Ranking antibody variants against a DUF192 domain-containing protein

Target, a DUF192 domain-containing protein from Negativicutes: MRKIYLSLQDSAADNLLEISVADTFLSRLKGLLGTAELAENQGLLLCNCNSVHMIGMRYALDIVYLDKNGVILKIIENLKPWQTSYCWSAKDTLEVKSGTIQRLHWKVGDQLRQNK

Starting antibody Fv: VH: EVQLVESGGGLVQPGGSLRLSCAASGFTFSKYLMNWVRQAPGKGLEWVGEIETVENKYTTHYAESVKGRFTISRDDSKNSLYLQMNSLKTEDTAVYYCARLSDYYTTSNDDYVGEAPWGQGTTVTVSS VL: DIVMTQTPLSLSVTPGQPASISCKSSQSHQHLRSAIAVNWVLQKPGQSPQRLIYENSNRASGVPDRFSGSGSGTDFTLKISRVEAEDVGVYYCMQMVNGITFGQGTKLEIK

Folding the sequences together gives this model.
């Protein structure tokens, strides 16, 4: 999977997240199944995705729903294995290590931007 | 003990209005997305709508059948969920339940989740 | 909208015998990661609904192990290995991945 680097639009702290991009049928289907837990600065972007089920996962994730401009529409902290969340208006879904939303103080309305 | 208790049901004429309340206890109400579900006499369950947490801006969504007529709100300081029903139709006759249909949190918290509760229901009858 | 279709709509079972309820969705998913996952809800006579199964196969707290859920894609099944008198009621499947919709319900009765 290709990688991108995301931060808050106005971030001067350079809190970059290394995000794997799931933009193919197979990469979206696979997701994070069978993987080790994410590192603090890692995540997965599910392109064209507005809901997430945690079926078969072994660890929790923070879930961030984005519009077409990278604006945060909805957040779910610590979505546990075998739970489902949704944001029917979202364009993409970002999965990050559980606790990342709180650590980086992300909130609905914040905008993420791609760097590099 | 986790509980949801609905109130405010009654008899109302077509075109009328009614406000339902749901009192929550035994869990951290403000952390959960909440739902209204209804059941017409002799019929199955029908989702009415939902309201998000404060972290997700109290965003609401509605079934097409009630959109524009019903408004969901919540008061987290009172652990209460509300359904304002306007322009009522005979087809709105049902038992109305408040429910927590999902177990996820919008903030990092270790609260015990327990059962996904449904209330006991309150009956709304829309009749001439 | 995703339509959830249950079969059968009514089921009469001799105590101690197995029962099986099917739930089919009108579509498998809107996006790859958002595959349909179902919850199963039981409404006993004169009671409000209660959750039995969440996310296809997980039993809710206090649900006996004679209840099991399975399925994926568009086809989902609730099984009761040995039906007991307290299992009487109406069983609904539901999904939350695209809108929230319930099946029509399956009424289970004892013969």
């Amino acid at each position: 999977m290709r990688k991108i680097y995301l931060s808050l639009q106005d971030s001067a702290a350079d809190n970059l997240l290394e995000i794997s991009v799931a933009d193919t049928f197979l990469s979206r289907l696979k997701g994070l199944l069978g993987t080790a837990e994410l590192a603090e600065n890692q995540g997965l972007l599910l392109c064209n995705c507005n809901s997430v089920h945690m079926i078969g996962m072994r660890y929790a994730l923070d879930i961030v729903y984005l519009d077409k401009n990278g604006v945060i529409l909805k957040i779910i902290e610590n979505l546990k294995p075998w739970q489902t969340s949704y944001c029917w208006s979202a364009k993409d879904t970002l999965e990050v290590k559980s606790g990342t939303i709180q650590r980086l103080h992300w909130k609905v309305g914040d905008q993420l931007r791609q760097n590099k | 003990e986790v509980q949801l208790v609905e109130s405010g049901g009654g008899l109302v004429q077509p075109g009328g209005s009614l406000r339902l309340s749901c009192a929550a206890s035994g869990f951290t109400f403000s952390k959960y997305l909440m739902n209204w579900v209804r059941q017409a006499p002799g019929k199955g369950l029908e989702w009415v709508g939902e309201i998000e947490t404060v972290e997700n801006k109290y965003t609401t969504h509605y079934a097409e059948s009630v959109k524009g007529r019903f408004t969901i709100s919540r008061d987290d300081s009172k652990n209460s969920l509300y359904l304002q029903m306007n322009s009522l139709k005979t087809e709105d006759t049902a038992v109305y339940y408040c429910a927590r249909l999902s177990d996820y949190y919008t903030t990092s918290n270790d609260d015990y989740v327990g059962e996904a509760p449904w209330g006991q229901g309150t009956t709304v009858t829309v009749s001439s | 909208d995703i339509v959830m279709t249950q079969t059968p709509l009514s089921l009469s079972v001799t105590p101690g015998q197995p029962a099986s309820i099917s739930c089919k969705s009108s579509q498998s998913h809107q996006h790859l990661r958002s595959a349909i996952a179902v919850n199963w809800v039981l409404q006993k006579p004169g009671q409000s609904p209660q959750r039995l199964i969440y996310e296809n196969s997980n039993r809710a707290s206090g649900v006996p192990d004679r209840f099991s859920g399975s399925g994926s894609g568009t086809d989902f099944t609730l099984k009761i290995s040995r039906v007991e008198a307290e299992d009487v009621g109406v069983y609904y499947c539901m999904q939350m991945v695209n809108g929230i919709t319930f099946g029509q319900g399956t009424k289970l009765e004892i013969k």

The site lay mostly on the target's strands and loops. The heavy chain met the target's Lys74 to Leu79 stretch, the light chain reached target His53, Trp82 and Glu95, and both touched target Tyr86 and Trp88. Residues are numbered sequentially along each chain, not by an antibody scheme.

All structures and rankings here were computed, and none was measured in an experiment. Each variant was built on and compared with the template, the best design up to that point.

Heavy-chain Thr106Ile ranked lower than the starting template. This CDR-H3 threonine had only grazed target Ile75, Ile76 and Glu77, and the variant could not be placed reliably on the target. Such faint contacts did not explain the cost of exchanging a hydroxyl for more hydrocarbon.

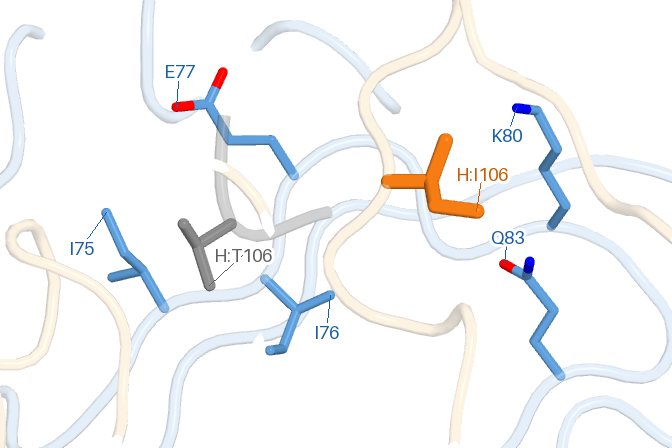
Heavy-chain Thr106Ile overlaid on the template's pose, with the old side chain gray, the new one orange and target residues, including Ile75, Ile76 and Glu77, blue. In every panel, a dashed line is a polar contact in that particular model; the description keeps to bonds found in a majority of the models.

Heavy-chain Ser108Gly ranked higher and became the template. The serine had rested against target Glu77 and hydrogen-bonded to it through the backbone. Glycine kept that bond, while heavy-chain Thr106 gained a backbone bond to the same glutamate and heavy-chain Thr107 settled against it. Removing the side chain may have let CDR-H3 fit this strand more closely.

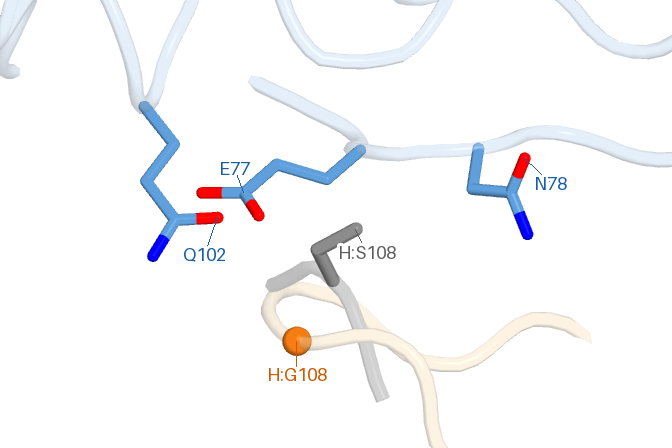
Heavy-chain Ser108Gly beside target Glu77 and Asn78.

Light-chain Leu32Pro + Val97Ile ranked higher, and both mutations were carried forward. Neither old residue had made much contact in the template. In CDR-L1, the proline lay against target Arg28 and Leu29, and its backbone hydrogen-bonded to target His53. In CDR-L3, the isoleucine met target Ser51 and made a backbone bond to target Trp88. Proline may have stiffened its loop and isoleucine filled spare room, but their contributions could not be separated.

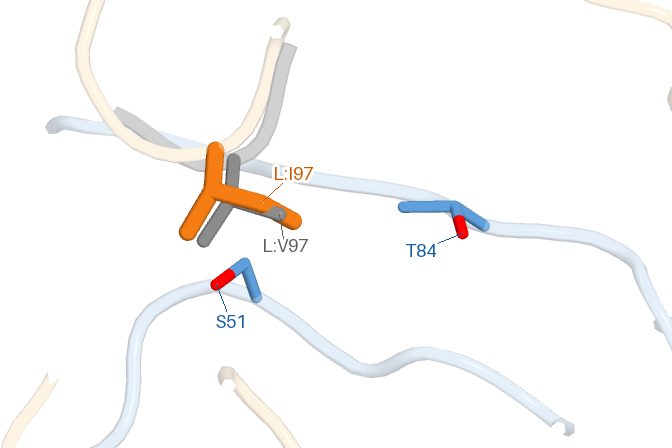
Light-chain Val97Ile near target Ser51 and Thr84.

With heavy-chain Ser102Gly, the design ranked far lower. The CDR-H3 serine had only brushed target Tyr86, and glycine held no steady contact. Elsewhere, heavy-chain Glu50 lost its packing against target Tyr86 and Trp88, and heavy-chain Tyr104 lost its hydrogen bond to target Lys74. The serine probably helped position its neighbors, a job that flexible glycine did less well.

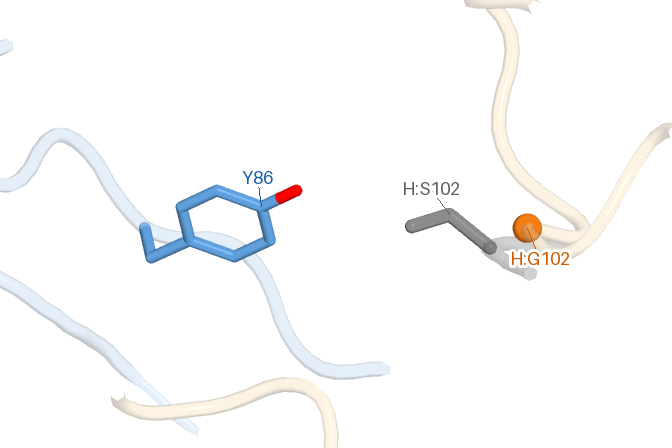
Heavy-chain Ser102Gly beside target Tyr86.

Heavy-chain Asn56Trp + light-chain Gly99Phe ranked far lower. The CDR-H2 asparagine had leaned on target Lys74 and hydrogen-bonded to the backbone of target Ile75, while the CDR-L3 glycine sat at the edge of target Trp88. No dependable complex was predicted. Large rings may not have fitted these spaces, though either mutation could have been responsible.

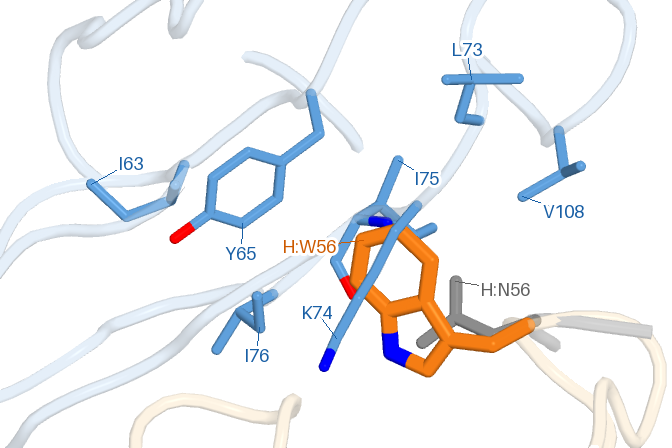
Heavy-chain Asn56Trp overlaid on the template's pose near target Lys74, Ile75 and Val108.

Light-chain Asn58Leu ranked about level with the template and was not kept. Both side chains lay against target Trp82, suggesting that this CDR-L2 position accepted polar and nonpolar groups of similar size. A salt bridge appeared between heavy-chain Asp110 and target Lys80 without lifting the rank.

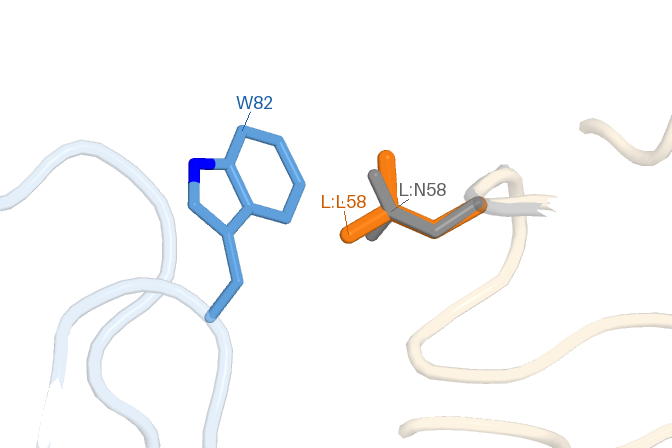
Light-chain Asn58Leu beside target Trp82.

Light-chain Ala37Val ranked higher, giving a new template. The CDR-L1 alanine had scarcely reached target Ile55 and Thr84, whereas valine packed against target His53 and Ile55. Its two extra methyl groups likely filled a small gap, offering a nonpolar surface to the histidine ring and the isoleucine.

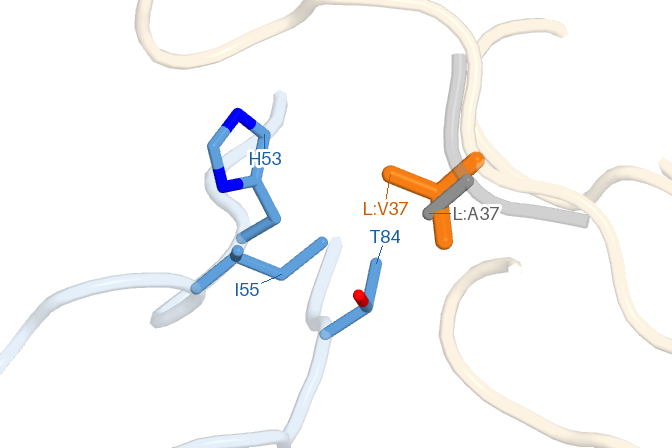
Light-chain Ala37Val among target His53, Ile55 and Thr84.

Heavy-chain Asn56Gly + light-chain Ile97Val ranked far lower. Glycine removed the side chain that had engaged target Lys74 and Ile75, and valine shortened the one resting on target Ser51. The variant's placement was uncertain. Because earlier templates had accommodated this valine, losing the asparagine seemed the likelier cause, but that mutation was not tested alone.

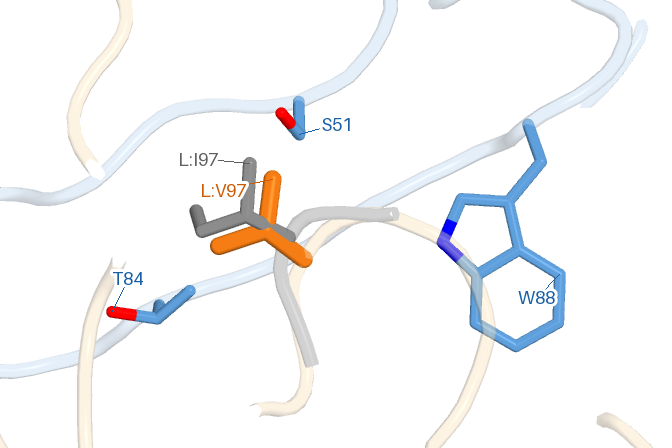
Light-chain Ile97Val overlaid on the template's pose near target Ser51, Thr84 and Trp88.

The heavy-chain Leu33Ile + Glu50Gln variant ranked far lower. In CDR-H1, isoleucine remained as marginal to target Lys74 and Tyr86 as leucine had been. In CDR-H2, glutamine kept the hydrogen bond to target Tyr86 and the packing against target Tyr86 and Trp88. Among several shifts elsewhere, light-chain Ile97 lost its backbone bond to target Trp88. The lost charge or the altered branching may have mattered, but the contacts did not account for so large a drop.

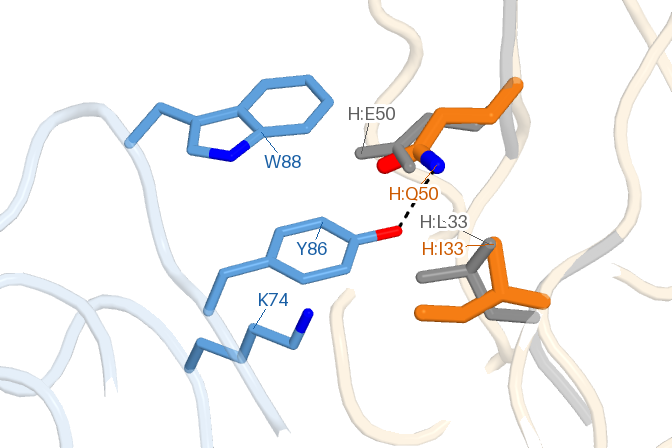
Heavy-chain Leu33Ile + Glu50Gln with target Lys74, Tyr86 and Trp88.

Heavy-chain Asn109Ser left the rank essentially unchanged, so the template stayed. The CDR-H3 asparagine had hydrogen-bonded to target Asn78, and the shorter serine made no lasting contact. That bond apparently added little, as often happens when water can serve as an alternative partner.

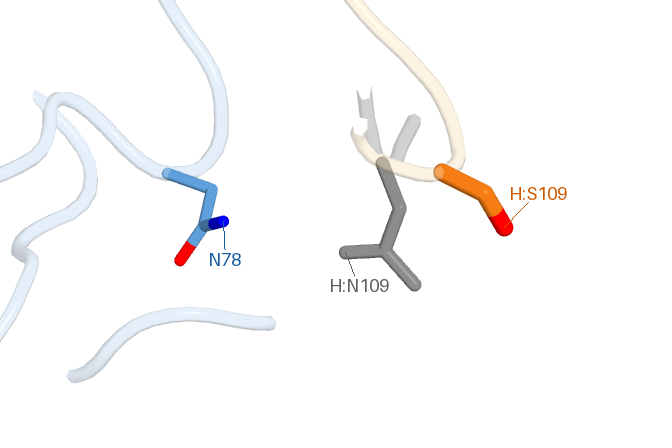
Heavy-chain Asn109Ser beside target Asn78.

Light-chain Arg33Trp ranked far lower. This CDR-L1 arginine had lain against target Leu46, hydrogen-bonded to the backbone of target His53 and formed a salt bridge with target Glu95. Tryptophan gave no trustworthy pose. Its rigid, neutral ring presumably could not replace a long, flexible side chain ending in a positive charge.

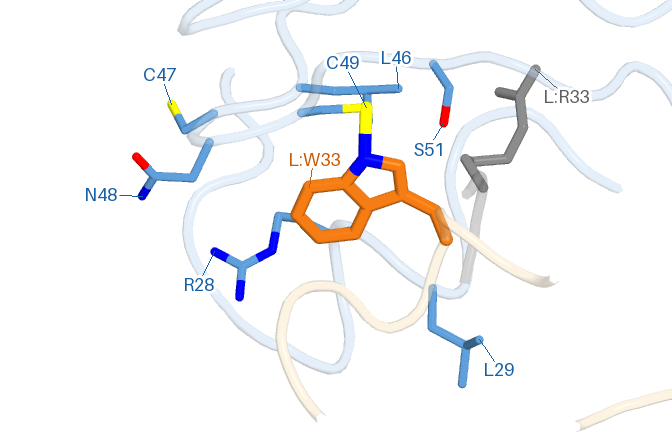
Light-chain Arg33Trp near target Arg28, Leu46 and Ser51.

Heavy-chain Glu52Lys + Asp110Ala ranked far lower. The glutamate had formed a salt bridge with target Lys74, and the aspartate with target Lys80. The variant could not be docked with confidence. Reversing one charge and removing the other probably spoiled the match to these lysines, although each mutation's share was unknown.

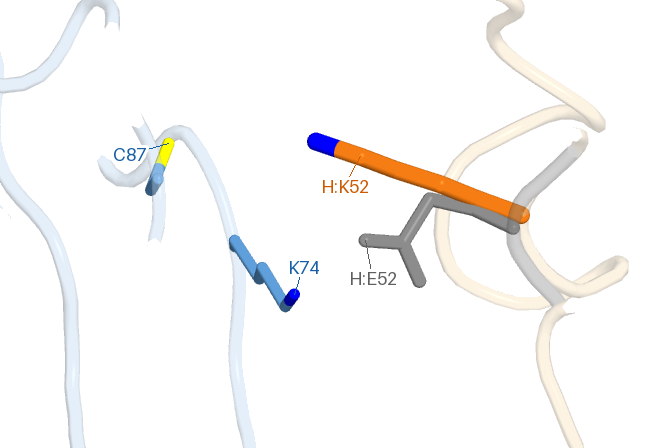
Heavy-chain Glu52Lys overlaid on the template's pose near target Lys74 and Cys87.

Light-chain Arg33Val + Val37Asn ranked far below the template. Valine lacked the arginine's reach and charge for target Glu95, while asparagine put a polar amide where a nonpolar group had met target His53 and Ile55. No reliable arrangement emerged, and either change could plausibly have done the damage.

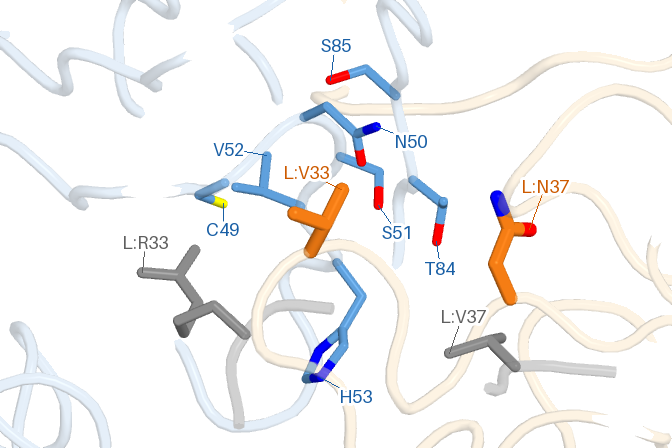
Light-chain Arg33Val + Val37Asn overlaid on the template's pose near target Ser51, His53 and Thr84.

Heavy-chain Glu55Arg ranked lower. The CDR-H2 glutamate had only skimmed target Ile75 and Val108. Arginine packed against target Ile75 and formed a salt bridge with target Glu77, but heavy-chain Thr107 lost its contact with that glutamate. The arginine may have competed with CDR-H3 for the same partner, costing more than its salt bridge supplied.

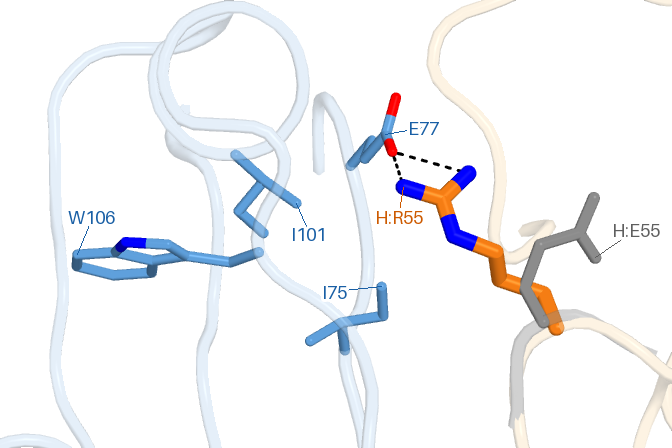
Heavy-chain Glu55Arg near target Ile75 and Glu77.

A lower rank followed light-chain Tyr54Phe + Ile100Ala. Either framework ring only grazed target Trp82, but in CDR-L3, alanine gave up the isoleucine's packing against target Trp88. Light-chain Met96 also lost its contacts with target Tyr86 and Trp88, while heavy-chain Glu50 and His61 gained hydrogen bonds to that tryptophan. Reduced nonpolar cover around the target's rings was a plausible cause, though the mutations were not separated.

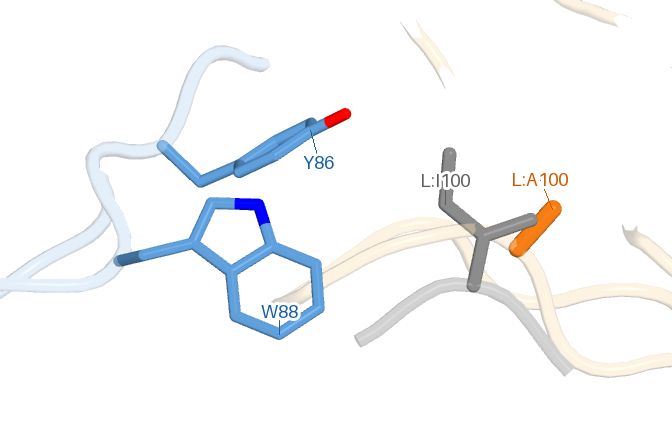
Light-chain Ile100Ala beside target Tyr86 and Trp88.

Heavy-chain Tyr104Met + light-chain Arg33Asn ranked far lower. The CDR-H3 tyrosine had hydrogen-bonded to target Lys74 and spread across target Ile76, Leu79, Thr84 and Ser85. Methionine offered neither ring nor hydroxyl, and asparagine could not reproduce the arginine's salt bridge with target Glu95. The predicted placement was unreliable, and either loss may have driven the fall.

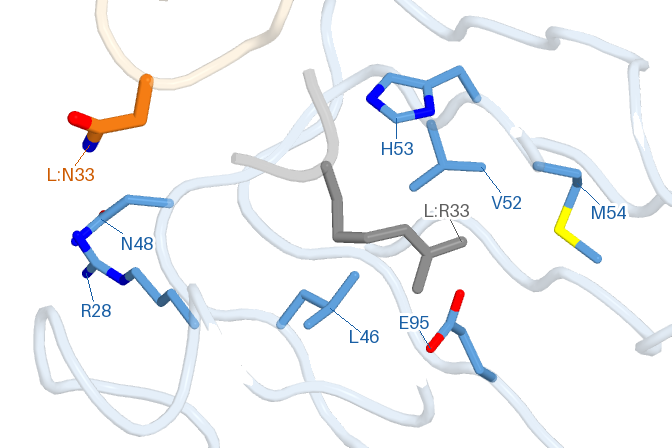
Light-chain Arg33Asn overlaid on the template's pose near target Leu46, His53 and Glu95.

The best design carried heavy-chain Ser108Gly with light-chain Leu32Pro + Ala37Val + Val97Ile, and it ranked far higher than the start.

Its sequence: VH: EVQLVESGGGLVQPGGSLRLSCAASGFTFSKYLMNWVRQAPGKGLEWVGEIETVENKYTTHYAESVKGRFTISRDDSKNSLYLQMNSLKTEDTAVYYCARLSDYYTTGNDDYVGEAPWGQGTTVTVSS VL: DIVMTQTPLSLSVTPGQPASISCKSSQSHQHPRSAIVVNWVLQKPGQSPQRLIYENSNRASGVPDRFSGSGSGTDFTLKISRVEAEDVGVYYCMQMINGITFGQGTKLEIK

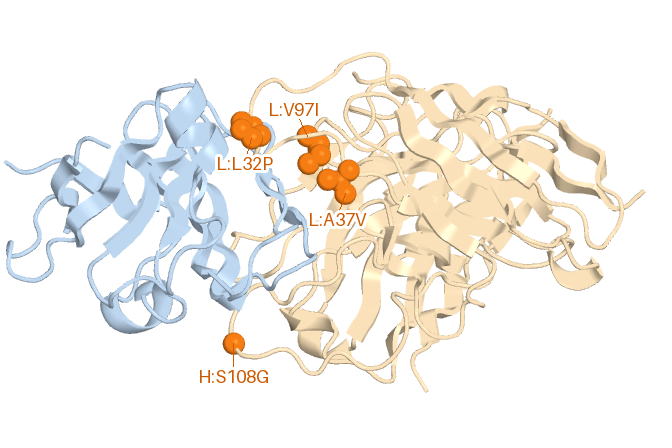
The whole final complex, with the target pale blue, the antibody pale orange and side chains that differ from the start as orange spheres.

The predictions favored a binder that matched the target's charges: light-chain Arg33 facing target Glu95, and heavy-chain Glu52 and Asp110 facing target Lys74 and Lys80. They also favored keeping the amide of heavy-chain Asn56 by target Ile75, the ring of heavy-chain Tyr104 over target Ile76 and Leu79, and heavy-chain Glu50 and light-chain Ile100 around target Trp88. Of these positions, only light-chain Arg33 was mutated alone, so the evidence for the others was less direct.

Around those contacts, the predictions preferred modest adjustments of fit: a small branched nonpolar residue at light-chain 37, glycine at heavy-chain 108, and light-chain Pro32 together with Ile97. They disfavored glycine at heavy-chain 102, isoleucine at heavy-chain 106, arginine at heavy-chain 55, and bulky aromatics placed together at heavy-chain 56 and light-chain 99. Predicted binding was best when small gaps were filled and the existing charge pairs and packing were preserved.